The starting design is a 65-residue helical minibinder that lays its second and third helices against YtxJ, a bacillithiol system redox-active protein from Bacteroidota.

Starting design: NDYALYAEVYQMLMELLSQGNRRAEYAYQDFMDLVAQAKGETEKKRRRRLRRARFLRRILLRKLQ

Target: MGWFKKSTSSDERQSINWRVLKDMEGLDMYNDLSFETPVVFFKHSTRCSISSMAKDRLERDWAYEKEEVIPVYLDLITYRDISNKLSELYGIDHESPQILLVKNGKCIHTSSHSSIDPKKLSLHIG

Structure prediction before any mutation:
Amino acid sequence: MGWFKKSTSSDERQSINWRVLKDMEGLDMYNDLSFETPVVFFKHSTRCSISSMAKDRLERDWAYEKEEVIPVYLDLITYRDISNKLSELYGIDHESPQILLVKNGKCIHTSSHSSIDPKKLSLHIG
Amino acid sequence: NDYALYAEVYQMLMELLSQGNRRAEYAYQDFMDLVAQAKGETEKKRRRRLRRARFLRRILLRKLQ
């Protein structure tokens, strides 16, 4: 149960305050907000252990305040249309898992799979 | 003052939410989380929070035309 129910009993609960993206209106809103505060879209597959590991790393090592960057979670299995729209809107080929760091309506950094590391975001957040 | 700005943004959000505006639902979540973080706040953090609140006001104002 611990590993299959890891997050509830662990003492290290550095919860990113994930914003959950569920529709195109949300995507529009976060794209607009990226003109004020950088937005990180995290595309996560609930069927993939690599995605689970990436999510765990983001949660474990996340060191940003809400005012510095907005973390947005996308379940890409449930919301394939939004996942496709992210690729179209920002010109970034789809990967799973994947993060896109968006500033001023443009993706300025992306990483995928085991390369996903929240510490690398600091190079792009001012 | 900070409270006057927050009150204005809150009223704009309430009006848009009453109209069923789905973007306002996301903005409301962002705004409420933003204003809830006042304790132990540095000046840099306060300035960023105010900038975002002013930004929300600007984009929400265009929807109330």

Binder helix 2 runs along the target helix bearing M29 and L33, while helix 3 reaches toward target E36 and the largely acidic loop from E65 to E68. All structures here are computed, so every effect on binding is a prediction rather than a measurement. Each mutant is compared with the baseline, the best design up to that point.

Problem: Binder F55, in helix 3, rests against target D32, L33, F35 and E36. What does F55→L do?

Solution: Predicted affinity is lower, so phenylalanine stays. Leucine reaches only target L33 and E36, and the salt bridge from binder R48 to target E68 disappears. In this setting, the ring's broader coverage seems useful.

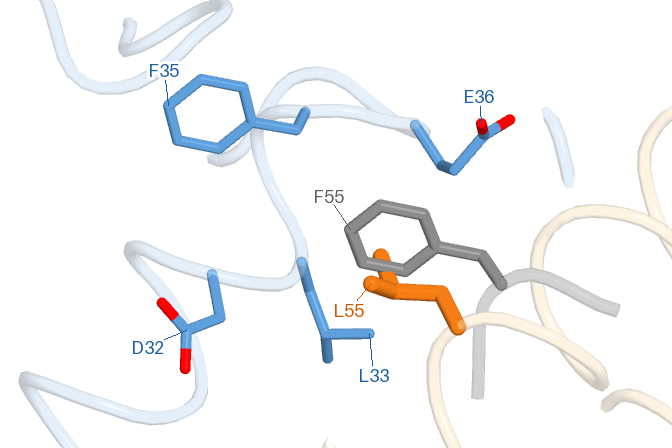
F55→L, with the old side chain gray, the new one orange, and target D32, L33, F35 and E36 blue. Only one of the repeated predictions is pictured each time, with dashes for its possible hydrogen bonds; the description keeps to bonds found in a majority of the models.

Problem: Binder A27, in helix 2, touches target M29. How does the much bulkier A27→Y fare?

Solution: Predicted affinity is about the same, and alanine remains. Tyrosine keeps that contact and hydrogen-bonds to target D32, but binder Y26 loses its bond to the backbone of target K22. The changes may offset each other.

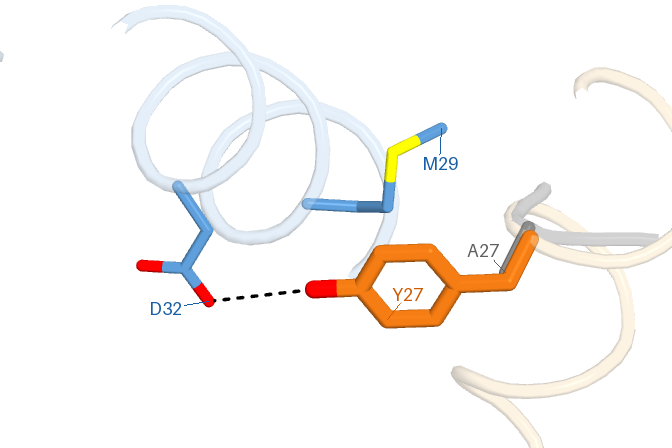
A27→Y beside target M29 and D32.

Problem: Binder Y26, in helix 2, lies against target D23, G26, M29 and Y30, hydrogen-bonding to D23 and the K22 backbone. What follows from Y26→K?

Solution: A large predicted loss rules it out. Lysine finds no lasting contact, and the binder sits differently. A flexible, charged chain probably cannot stand in for a flat ring with a hydroxyl at its tip.

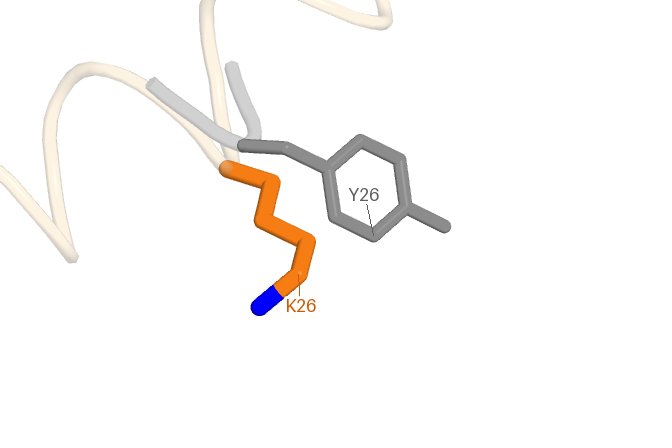
Y26→K, with the old binder overlaid on the new pose.

Problem: Binder R52, in helix 3, contacts target E36, T37 and I70, with hydrogen bonds to T37 and the K66 backbone. What happens with R52→H?

Solution: Predicted affinity holds roughly level, and the baseline stands. Histidine still touches target E36 and bonds to T37, while binder R48 picks up a bond to the backbone of target E67, perhaps making up for the shorter reach.

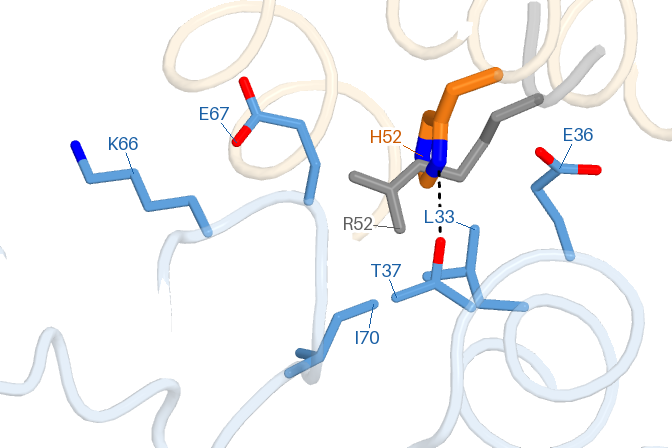
R52→H among target E36, T37, K66 and I70.

Problem: What if that same arginine, spanning target T37 and K66, undergoes R52→W?

Solution: Predicted affinity is far lower, so arginine stays. Tryptophan bonds to target T37 and meets L33, but gives up E36, I70 and K66. Since histidine is tolerated, the likely trouble is fitting a broad, rigid double ring here.

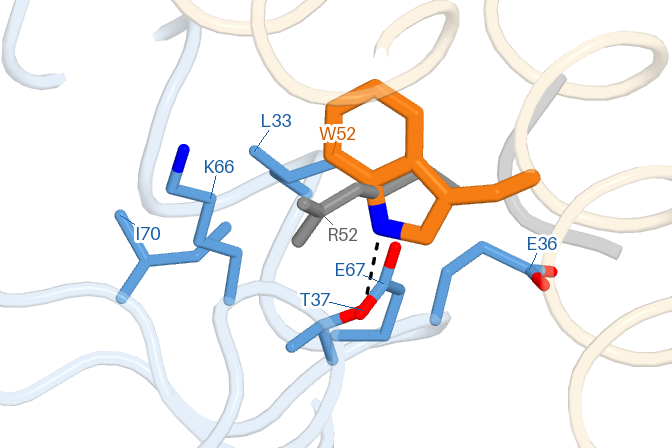
R52→W among target L33, E36, T37 and I70.

Problem: Binder L17, in helix 1, has no consistent contact with the target. Does L17→I matter?

Solution: It brings a predicted gain and becomes the baseline. Isoleucine makes no lasting contact either, so the effect is presumably indirect. Elsewhere, binder D30 meets target L33, the binder A36 backbone bonds to target K66, and binder R49 pairs with target E67. Altered packing between the binder's helices may be responsible.

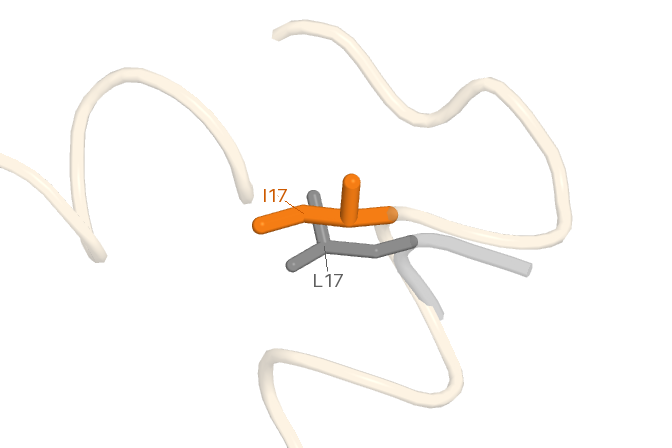
L17→I, with no target residue near enough to show.

Problem: Binder R23, in helix 2, touches target E25 and M29 and forms salt bridges with D28 and D32. How does R23→Y compare?

Solution: Predicted affinity is higher, and Y23 joins I17 in the baseline. Tyrosine lies across target D28, M29 and D32 and hydrogen-bonds to D32. Its ring may cover this helix better than arginine does, while its hydroxyl still gives the acid a partner.

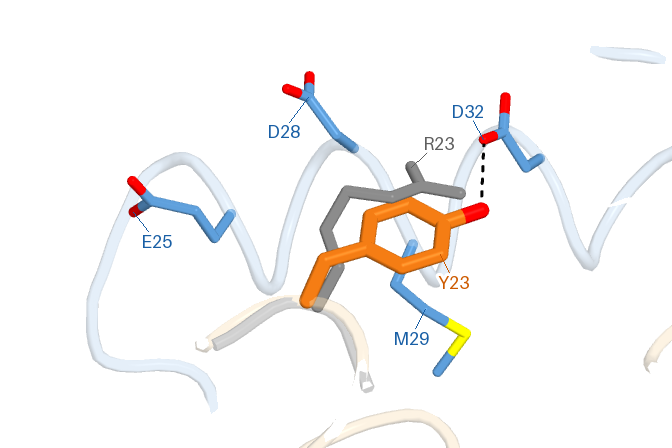
R23→Y against target E25, D28, M29 and D32.

Problem: Binder D30, in helix 2, forms a salt bridge with target R19 and touches L33. What comes of D30→F?

Solution: There is little predicted change, and aspartate is retained. Phenylalanine contacts target L33 and I70, so added nonpolar contact may roughly repay the missing salt bridge.

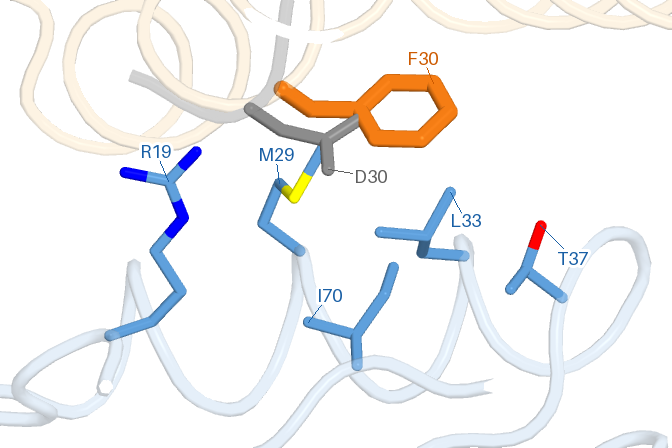
D30→F near target R19, L33 and I70.

Problem: Binder Y26 now covers target D23, E25, G26, M29 and Y30, still bonding to K22 and D23. What is the effect of Y26→L?

Solution: The predicted loss is large, and tyrosine stays. Leucine only grazes the site, and the binder shifts. Hydrophobicity alone appears insufficient: target G26 has no side chain, leaving a surface that probably suits a flat ring.

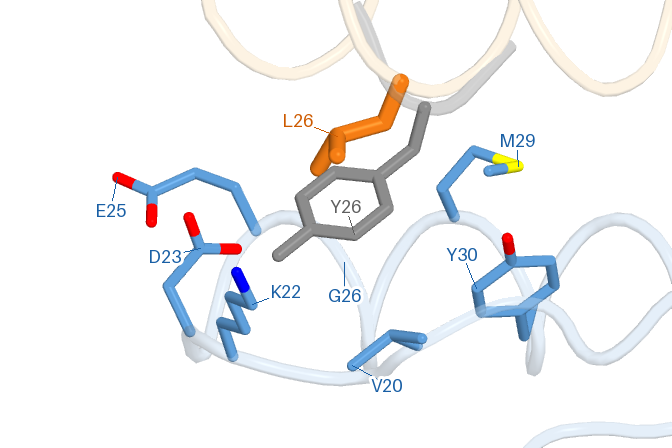
Y26→L near target K22, D23, G26, M29 and Y30.

Problem: How does Y26→V fare in place of that same tyrosine over target G26 and M29?

Solution: Predicted affinity is again far lower, and the mutant is dropped. Valine has no stable hold on the target, the binder moves, and binder D30 and D33 lose their salt bridges to target R19. The tyrosine seems to position much of helix 2.

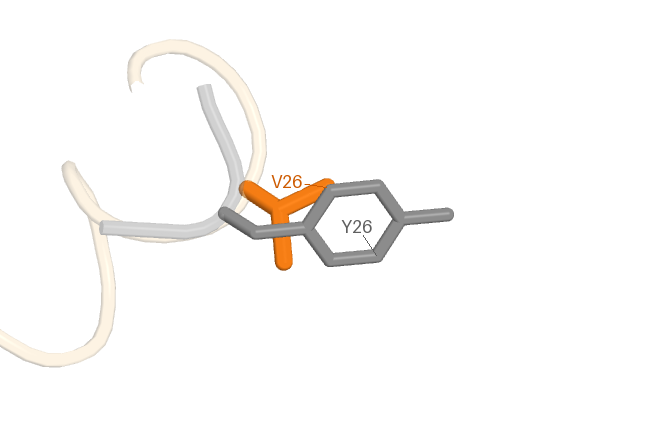
Y26→V, with the old binder superimposed on the new pose.

Problem: Binder D30 pairs with target R19 beside L33. What does D30→L change?

Solution: The result is a predicted loss, so aspartate remains. Leucine touches only target L33. It gives up the salt bridge without reaching target I70 as phenylalanine does, which may explain the difference.

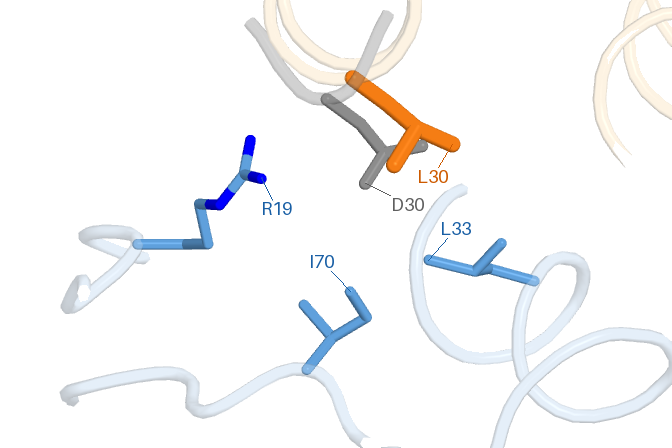
D30→L beside target R19, L33 and I70.

Problem: Binder R52 now touches target L33 as well as E36, T37 and I70, bonds to T37 and K66, and sits near the like-charged R19. How does R52→W do on this baseline?

Solution: Predicted affinity is lower, and arginine is kept. Tryptophan contacts target L33 and E36 without either hydrogen bond, and the binder shifts. Any relief from charge repulsion is apparently outweighed by poorer fit.

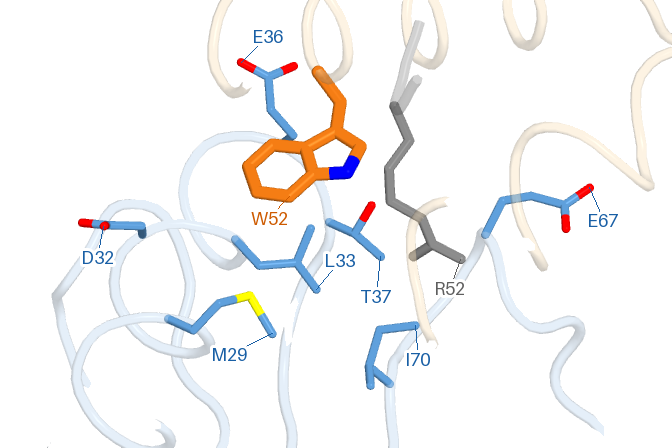
R52→W near target L33, E36, T37 and I70.

Problem: Binder R22, in helix 2, forms a salt bridge with target D23 and leans on E25. What about R22→K?

Solution: Predicted affinity hardly moves, leaving the baseline as it is. Lysine keeps the contact with target E25 but not the bridge, suggesting that this ion pair contributes little.

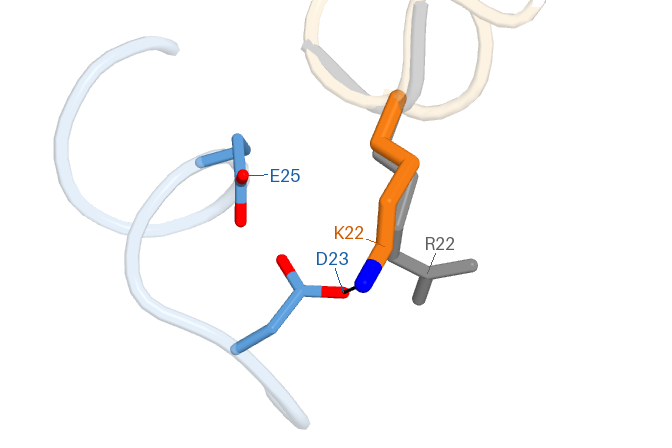
R22→K beside target D23 and E25.

Problem: Binder Y23 covers target D28, M29 and D32, with a hydrogen bond to D32. Where does Y23→L lead?

Solution: It leads to a predicted loss, so tyrosine stays. Leucine touches only target M29, supporting the idea that this position benefits from both reach and a polar tip.

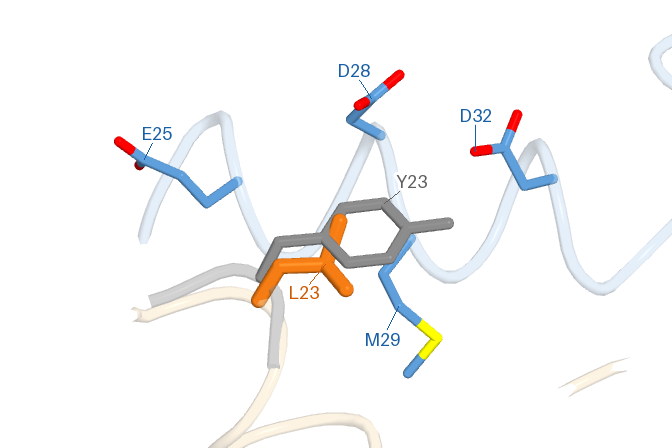
Y23→L against target D28, M29 and D32.

Problem: Binder R49, in helix 3, now just brushes target E67. Does R49→K make a difference?

Solution: The prediction is essentially unchanged, and arginine remains. Lysine settles against target E67 but also approaches the positive target K66, so attraction and repulsion may cancel.

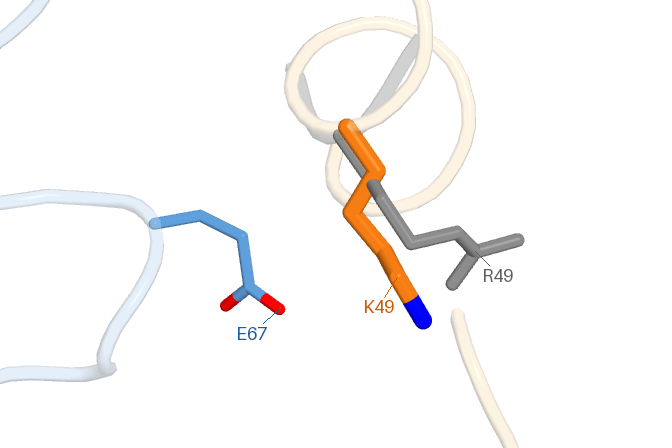
R49→K next to target E67.

Problem: Binder R48, also in helix 3, rests on target E67. What does R48→N do?

Solution: Predicted affinity is similar, and the replacement is not adopted. Asparagine preserves the contact, which apparently needs neither a long side chain nor a positive charge.

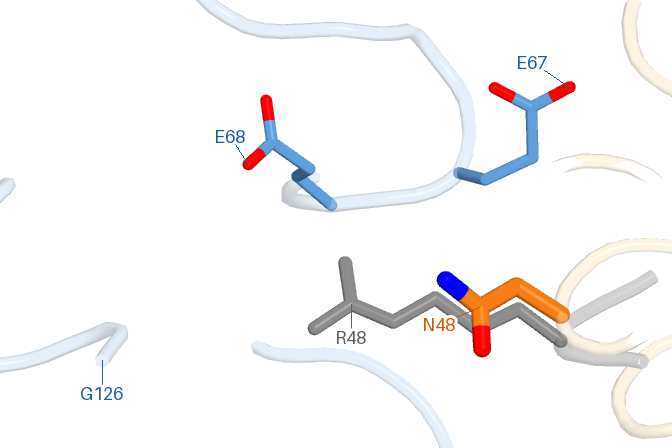
R48→N near target E67, E68 and G126.

Problem: Binder F55 still contacts target D32, L33, F35 and E36. With I17 and Y23 in the binder, how does F55→L fare?

Solution: This time it gives a predicted gain and enters the baseline. Leucine itself touches only target L33, but binder L56 now meets that residue too, the binder L34 backbone bonds to target K66, and binder R49 regains its bridge to target E67. The smaller side chain may let this version of the binder settle better, though its own contacts do not explain the reversal.

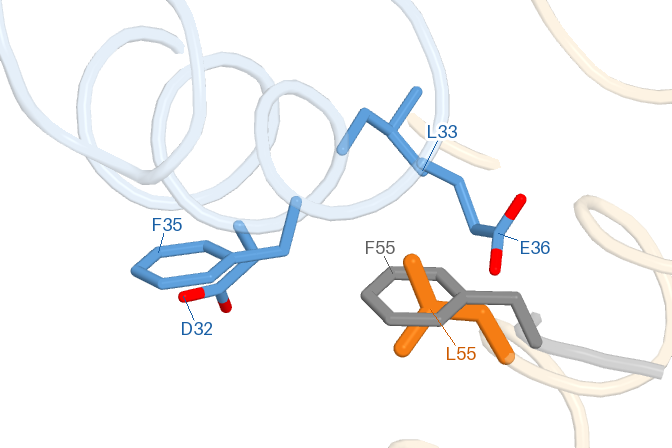
F55→L beside target D32, L33, F35 and E36.

Problem: Binder D30 retains its bridge to target R19 and its contact with L33. What does D30→F do alongside binder L55?

Solution: Predicted affinity is far lower, and aspartate stays. Phenylalanine again reaches target L33 and I70, but the backbones of binder D33 and L34 lose their bonds to target K66. A ring that was tolerated earlier may now disturb the seating of the end of helix 2.

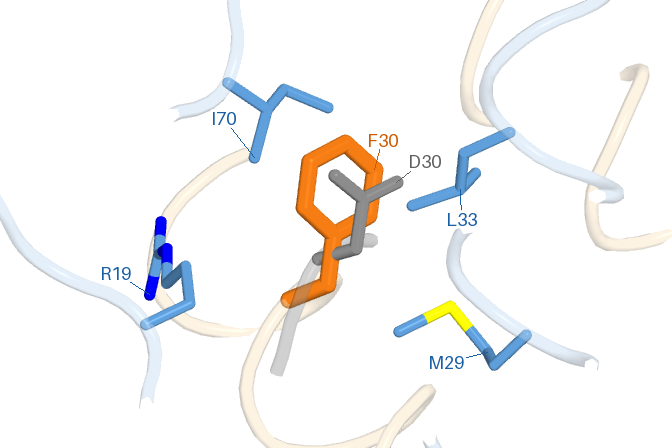
D30→F among target R19, M29, L33 and I70.

The best design overall carries L17→I + R23→Y + F55→L. Its predicted affinity is far higher than the starting design's, and its interface is modelled with confidence.

Its sequence: NDYALYAEVYQMLMELISQGNRYAEYAYQDFMDLVAQAKGETEKKRRRRLRRARLLRRILLRKLQ

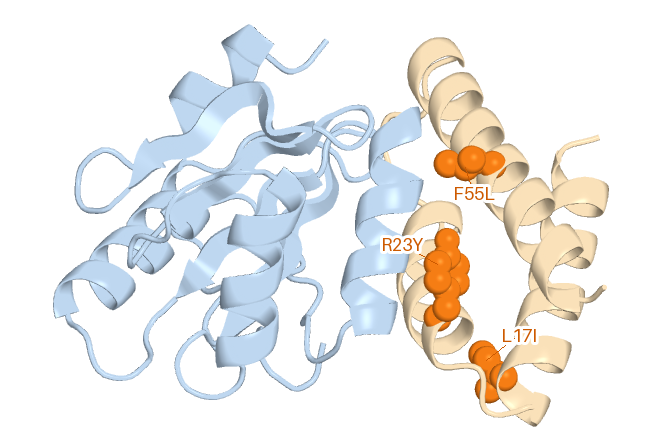
The whole final complex, with the target pale blue, the binder pale orange, and side chains that differ from the start as orange spheres.

The predictions favor a binder anchored by tyrosines in helix 2. Binder Y26 supplies a ring over target G26 and M29, with hydrogen bonds to the adjoining loop; lysine, leucine and valine there all bring large predicted losses. Binder position 23 also does best with tyrosine, which combines packing with a bond to target D32. Aspartate is the safest choice at binder position 30, facing target R19, where the hydrophobic replacements tried are neutral at best.

In helix 3, the predictions favor a polar hydrogen-bonding side chain at binder position 52, with arginine retained, histidine tolerated and tryptophan best avoided. Binder positions 22, 48 and 49 appear more forgiving. Away from the interface, isoleucine is preferred at binder position 17, and leucine is favored at 55 only in the design that already has I17 and Y23, so size near target L33 should be judged together with the rest of the binder.